# Mutating a nanobody against a Psychrilyobacter SelT/SelW/SelH family protein

A leucine, flanked in sequence by an arginine and a tyrosine, marks a largely helical site on the target, a SelT/SelW/SelH family protein from an unclassified Psychrilyobacter. The binder was a 122-residue nanobody. Every structure and binding outcome described here was computed rather than measured.

Target sequence (possibly one domain of the protein): MKPVLSIEFCISCGYEKRALTLMETFVRLYKNDVSSFNLIPSSGGAFEIKFEDLLIFSKRSEDRFPITEELLRTLDEKIRDKK

Starting nanobody: QVQLQESGGGSVQAGGSLKLSCAASGRTIRFLSLGWFRQAPGQDREFVATIDLFGDTNYADSVKGRFTISRDNAKNTGYLQMNSLKPEDTAVYYCAAGDPDAGGNSDEWDYWGQGTQVTVSS

This is the structural model for those sequences.
């Protein structure tokens, strides 16, 4: 089964535009490699990115937003490993 | 870390053409946006063109229709084709690479080349 890619984001913090912009990039790159793309409304300053069960970025842990280039490089490696 | 090196600059008469190259090394530019900026003597660095990882482009009004940004990820290289050059285009041209969302503001770009001089004489 193809993997799931999700973004959990704090909706009350106003992170929805960041989440939607990042998800657009994910969809355009990985639409044939991923079974679903999930946007998960959340709270508490969350901006958490998972590939299957693997947390590949956590704003809660890093206290910053992800660097998109680094995130894409990580995802590319993970997707290749699953094939 | 990405290292960028511009080439293809030089002197040309007004109405002429030049093609700049931006060779990247260190890692692939596949996940980066590329941009060209320029700086004339006594002026601030000015946005010229960007191309994102999907090939979508954006241009400063002053160069629209005359300049074309492109990229070749297999060669890890970006390009700026400059046609119908004017003396006002005289500047040091800088290649930049950055986050996919980077735009016309120079502080959005993480990696910069050393620059290449373009001189357009009347």
């Amino acid at each position: 089964m193809k993997p799931v890619l999700s973004i959990e984001f704090c909706i009350s913090c106003g992170y929805e535009k960041r989440a939607l912009t990042l998800m657009e990039t994910f969809v355009r790159l990985y639409k044939n490699d991923v079974s679903s793309f999930n946007l998960i409304p959340s709270s508490g300053g969350a901006f958490e990115i998972k590939f299957e069960d693997l947390l590949i970025f956590s704003k809660r842990s890093e206290d910053r937003f992800p660097i998109t280039e680094e995130l894409l490089r990580t995802l590319d490696e993970k997707i290749r490993d699953k094939k | 870390q990405v290292q960028l090196q511009e080439s293809g600059g030089g002197s040309v008469q007004a109405g002429g053409s030049l093609k700049l190259s931006c060779a990247a090394s260190g890692r692939t530019i596949r996940f980066l946006s590329l941009g060209w900026f320029r700086q004339a003597p006594g002026q601030d660095r000015e946005f010229v063109a960007t191309i994102d990882l999907f090939g979508d482009t954006n241009y400063a009004d002053s160069v629209k229709g005359r300049f074309t940004i492109s990229r070749d990820n297999a060669k890890n290289t970006g390009y700026l084709q400059m046609n119908s050059l004017k003396p006002e285009d005289t500047a040091v041209y800088y290649c930049a690479a950055g986050d996919p969302d980077a735009g016309g503001n120079s502080d959005e770009w993480d990696y910069w080349g050393q620059g290449t001089q373009v001189t357009v004489s009347s």

Numbering runs sequentially along each chain and follows no antibody scheme. All mutations were in the nanobody.

The leucine was target L29. In the starting model, the nanobody's CDR2 loop covered it with L53 and F54, while D56 paired with target R28. CDR1 faced the helix carrying target E69, L72, R73 and D76, and CDR3 met target T68 through D99 and P100.

## L53I and D56E

This CDR2 mutant was predicted to be beneficial. L53 had rested against target L29, whereas I53 only grazed target T25, L29 and L72. The longer E56 kept the salt bridge that D56 had made with target R28. Both mutations preserved the chemistry of their positions, and the contacts offered no clear reason for the gain. The mutant became the best design so far.

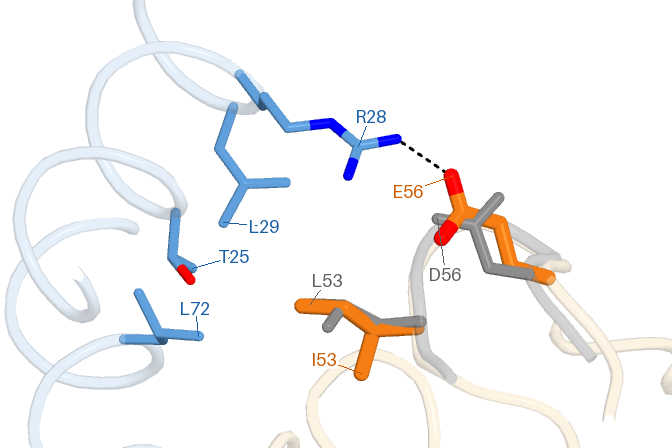
L53I and D56E near target T25, R28, L29 and L72, with old side chains in gray, new ones in orange and target residues in blue. Dashes in these pictures mark polar contacts in a single prediction; the text follows the consensus of the predictions, so the two can differ.

## F31G and D101E

Computed binding went down sharply with F31G and D101E, and neither was kept. In CDR1, F31 had lain against target E69, L72, R73 and D76, while D101 in CDR3 had only brushed target T21. The mutant could not be placed reliably on the target. Glycine has no side chain, so losing the ring's broad contact was a plausible cause, though D101E may have contributed.

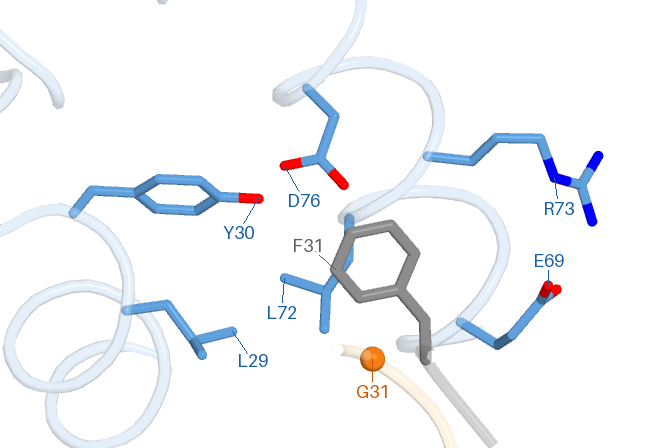
F31G beside target E69, L72, R73 and D76.

## F31Y, F54L and D101N

These mutations together were computed to be strongly unfavorable and were discarded. No dependable model of the complex emerged. Tyrosine added a hydroxyl to the ring beside target L72, leucine removed the ring lying across target T25, R28 and L29, and asparagine neutralized a peripheral residue. Either ring change might have disturbed packing, but their effects could not be separated.

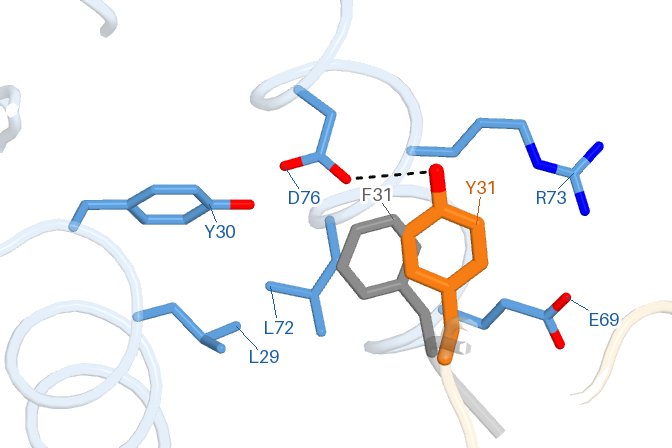
F31Y with target L29, E69, L72, R73 and D76.

## R30K, E56Q and D99L

Predicted affinity fell for this mutant, so the best design so far stood. K30 preserved the salt bridge from R30 to target D76 and was no longer close to the like charge of target R80. However, neutral Q56 lost the pairing with target R28, and L99 lost the aspartate's packing and hydrogen bond to the backbone of target T68. Removing these two carboxylates probably outweighed any relief at position 30.

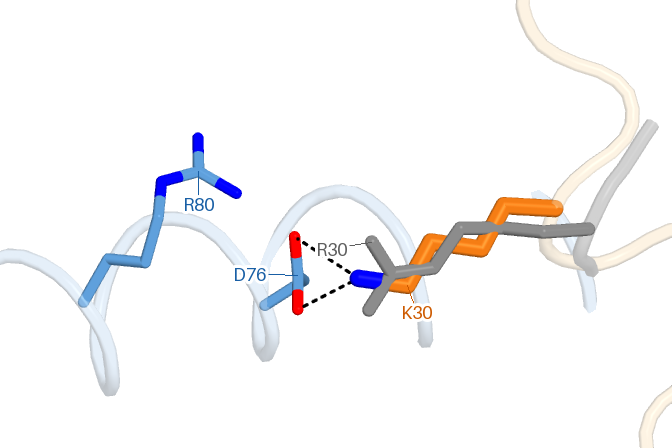
R30K near target D76 and R80.

## T28S and P100V

With T28S and P100V, computed binding went up. In CDR1, T28 had made no lasting contact, but S28 formed a backbone hydrogen bond to target R73. In CDR3, P100 had touched target T68 and E69, and V100 kept only the T68 contact. Shedding a methyl group or releasing proline's backbone constraint may have let the loops settle better. Both mutations were carried forward.

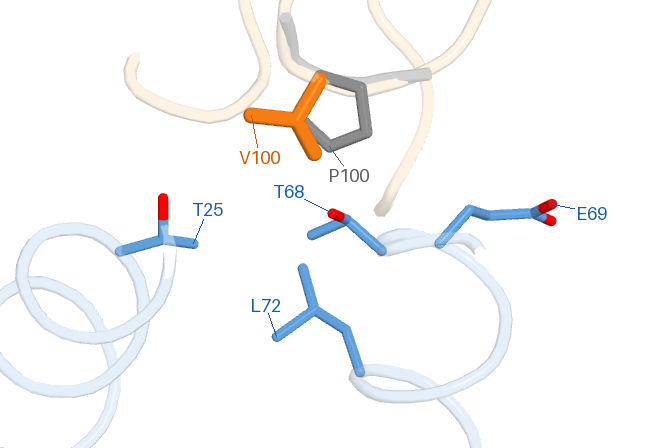
P100V among target T25, T68, E69 and L72.

## F31R and G104S

This pair was predicted to be neutral and was not adopted. R31 gave up the phenylalanine's packing against target E69 and R73, but kept L72, reached L29 and formed a salt bridge with D76. Position 104 in CDR3 made no persistent contact before or after. Arginine has a long nonpolar stem and a charged tip, which apparently made it a fair exchange for the ring where leucines adjoin an aspartate.

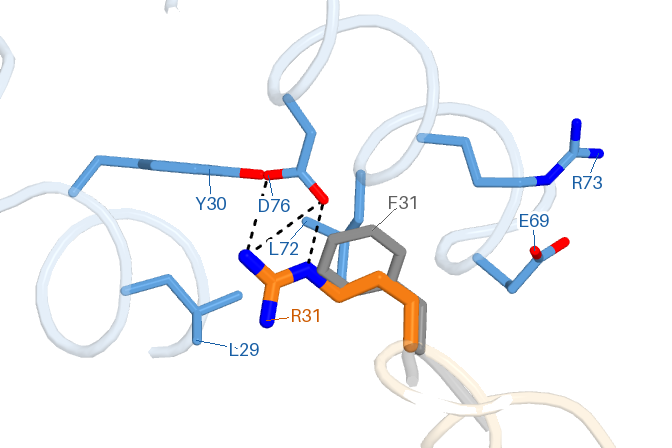
F31R with target L29, E69, L72, R73 and D76.

## R30N and F31N

Predicted affinity fell steeply with these two asparagines, and the mutant was set aside. Its position on the target was uncertain. R30 had paired with target D76, and F31 had packed along the same helix. Short, neutral amides could supply neither the charge nor much nonpolar surface, which may explain the loss.

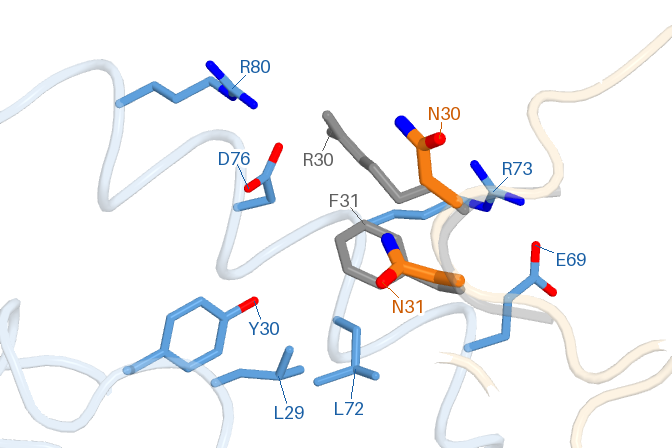
R30N and F31N laid onto the earlier design's pose, near target L72, R73, D76 and R80.

## F54M and D99E

The combination was predicted to be highly deleterious and was dropped, having produced no trustworthy binding arrangement. F54 had covered target T25, R28 and L29, while D99 had hydrogen-bonded to the backbone of target T68 and E69. Methionine is hydrophobic but lacks a flat ring, and glutamate holds its carboxylate one carbon farther out. Either could have spoiled a fit that depended on shape.

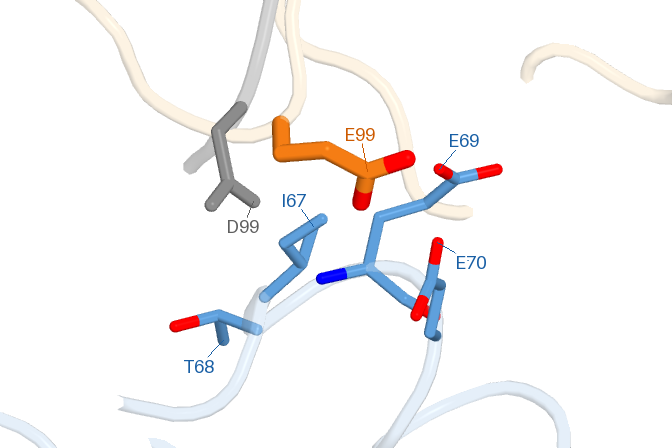
D99E laid onto the earlier design's pose, beside target I67, T68, E69 and E70.

## F54L and V100Y

Computed binding dropped a long way with this pair, which was not retained. The prediction settled on no convincing complex. Leucine again replaced the ring over target T25, R28 and L29, and a bulky tyrosine replaced the valine against target T68. The recurring losses suggested that F54 mattered, although crowding by Y100 was also possible.

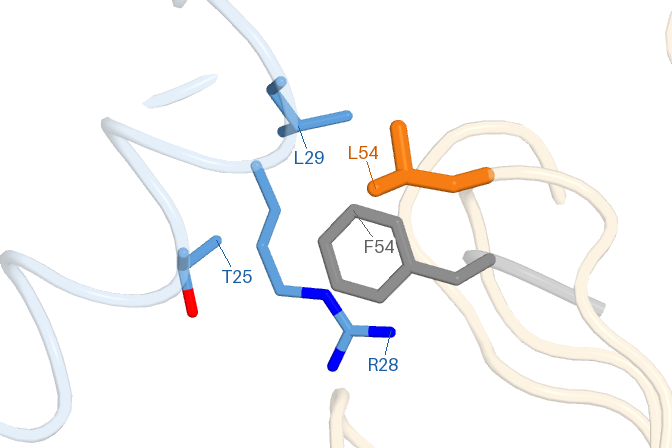
F54L beside target T25, R28 and L29.

## S28N, R30H and I53A

This mutant was computed to be very unfavorable, leaving the best design so far unchanged. S28 had bonded through the backbone to target R73, R30 had paired with target D76, and I53 had rested on target L29. The new contacts could not be read reliably. Histidine is mostly uncharged and alanine offers little packing surface, so several parts of the interface may have weakened at once.

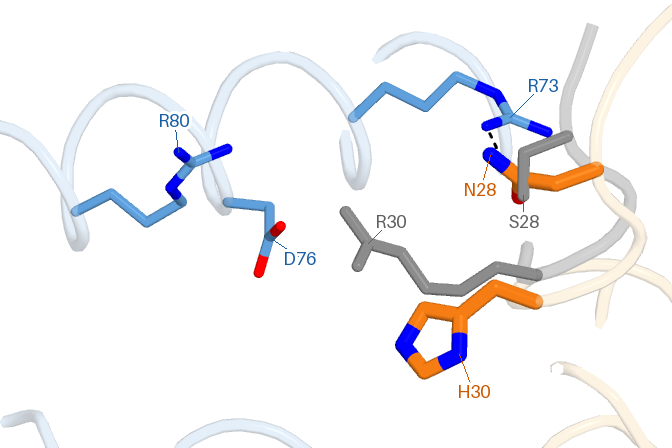
S28N and R30H near target R73, D76 and R80.

## L32H and V100N

Predicted affinity fell markedly, and both mutations were discarded. In CDR1, H32 still lay against target E69, as L32 had, but N100 lost the valine's contact with target T68. Threonine carries a methyl group that suits a nonpolar partner, so this lost packing was one likely cost. The more polar histidine may also have been a poorer fit.

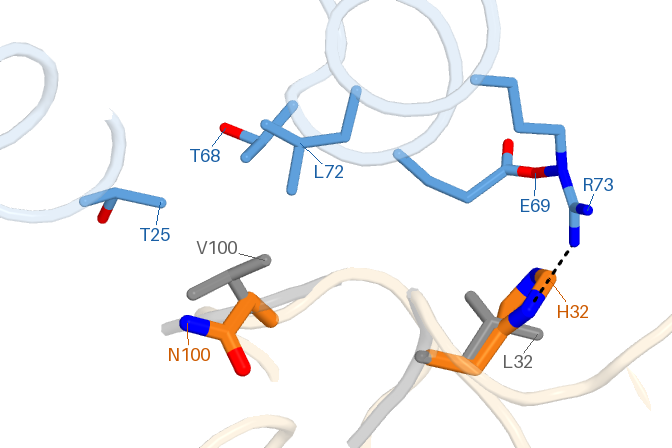
L32H and V100N with target T68, E69, L72 and R73.

## I53W, F54R and V100T

These mutations were predicted to be severely deleterious and went no further. The nanobody had no well-defined placement. Tryptophan added bulk where I53 had met target L29, arginine brought a positive charge to the position facing target R28, and threonine made the contact with target T68 more polar. Crowding and repulsion were both plausible, but neither was isolated.

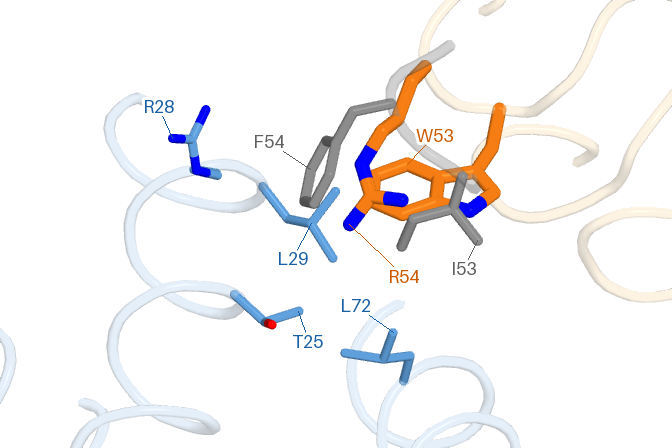
I53W and F54R near target T25, R28, L29 and L72.

## R27K, R30Y and F31R

Computed binding went up for this CDR1 mutant, which became the best design so far. Like R27, K27 paired with target E69 and lay against target R73 despite their shared charge. The nanobody's Y30 replaced a salt bridge to target D76 with a hydrogen bond and removed a positive charge near target R80. R31 now supplied the salt bridge to D76 while packing against target L29, L72 and R73.

F31R had been computed to be neutral earlier, when its neighbor was still arginine. Moving the charge from position 30 to 31 may have suited the site better than having it at both, although R27K could share the credit.

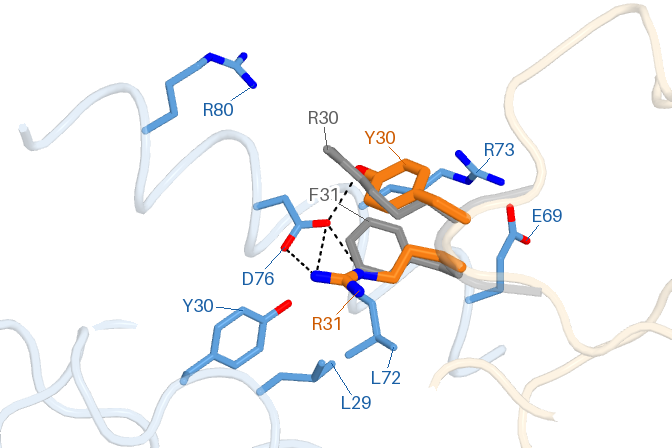
R30Y and F31R with target L29, L72, R73, D76 and R80.

## R31L and I53R

This pair was computed to be deeply unfavorable and was not kept, and no credible complex was obtained. Leucine could not reproduce the salt bridge from R31 to target D76. Arginine at 53 put a large, charged group where isoleucine had lightly touched target L29 and L72. The charge had probably moved from a place with a partner to a place without one.

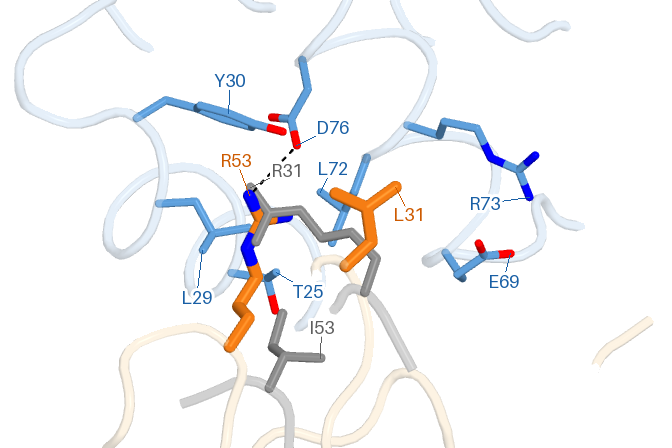
R31L and I53R among target T25, L29, L72 and D76.

## L32F and D110S

Predicted affinity rose with L32F and D110S, and both were carried forward. F32 rested on target E69, as the leucine had, while position 110 in CDR3 had no stable target contact in either form. The larger ring may have covered the glutamate's nonpolar stem better, or losing a charge may have helped indirectly. The contacts did not distinguish these explanations.

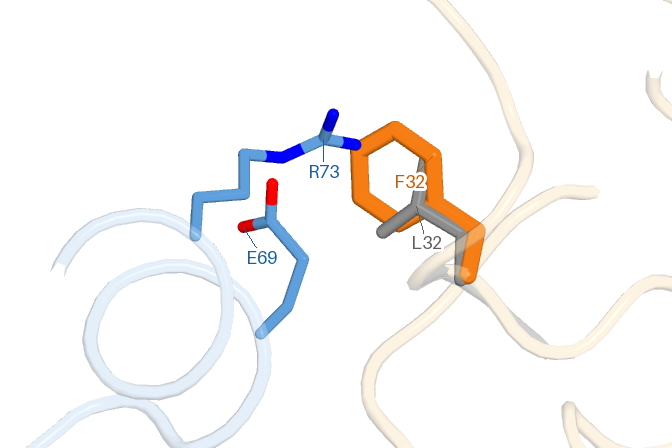
L32F beside target E69 and R73.

## F32L and D99E

The mutant was predicted to be strongly deleterious and was dropped. L32 still met target E69. E99 kept the backbone hydrogen bonds to target T68 and E69 and the packing on T68, and also reached target I67. The contacts therefore did not explain the loss. Undoing L32F may have cost something, and the longer glutamate may have needed a strained geometry to make the same bonds.

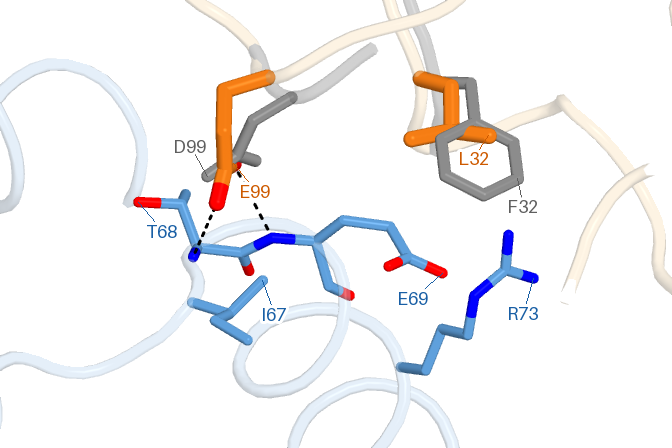
F32L and D99E with target I67, T68, E69 and R73.

## S28T and R31V

Computed binding went down steeply, so neither mutation was adopted. The model gave no reliable orientation for the nanobody. S28 had hydrogen-bonded to target R73 through both backbone and side chain, and R31 had stretched across target L29, L72 and R73 to D76. Valine lacks that reach and charge, making it the likelier cause, though threonine's extra methyl may have added to the loss.

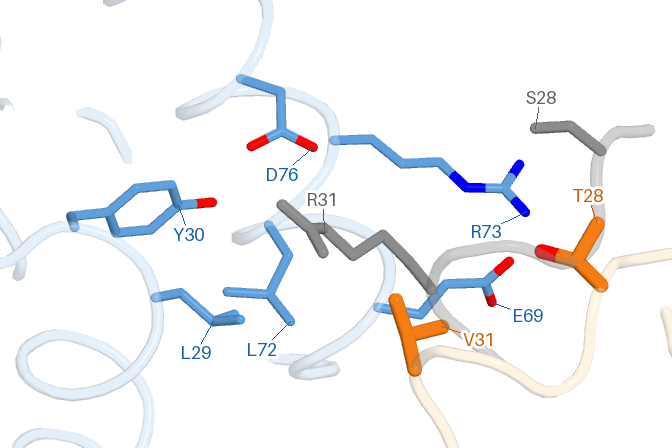
S28T and R31V near target L29, L72, R73 and D76.

## What the predictions favor at this site

The best design overall was the mutant that added L32F and D110S. It differed from the start by R27K, T28S, R30Y, F31R, L32F, L53I, D56E, P100V and D110S. Its predicted binding was far better than the starting nanobody's, and its interface was modelled with confidence.

Final nanobody: QVQLQESGGGSVQAGGSLKLSCAASGKSIYRFSLGWFRQAPGQDREFVATIDIFGETNYADSVKGRFTISRDNAKNTGYLQMNSLKPEDTAVYYCAAGDVDAGGNSDEWSYWGQGTQVTVSS

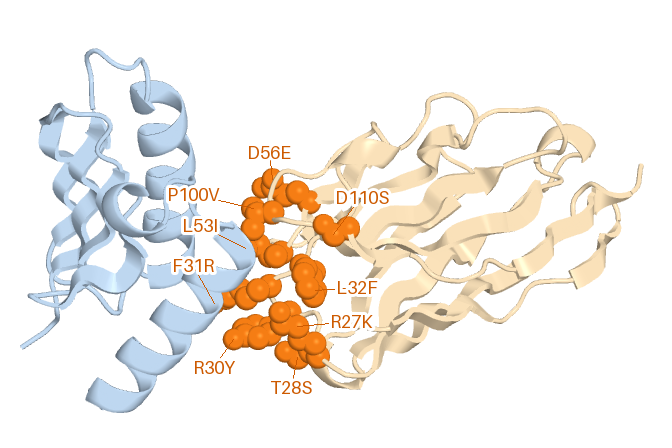
The whole final complex, with the target in pale blue, the nanobody in pale orange and the side chains that differ from the start as orange spheres.

Because mutations always came in groups, the preferences at single positions remained inferences. In CDR1, the predictions favored a large side chain at 31 covering target L72, either phenylalanine or an arginine that also paired with D76. The arginine did best alongside tyrosine at 30 and lysine at 27, which met target D76 and E69 respectively. Serine at 28 suited target R73, and phenylalanine at 32 suited target E69.

In CDR2, they favored a medium-sized aliphatic residue at 53 and phenylalanine at 54 over target L29, with an acid at 56 to meet target R28. In CDR3, they favored aspartate at 99 for the backbone of target T68 and E69, and a compact nonpolar residue at 100 against T68.

The changes to avoid were those seen only in mutants with lower computed binding: shrinking position 31 or making it tyrosine, replacing F54 or D99, neutralizing position 56, and putting bulky or polar side chains at 53 or 100.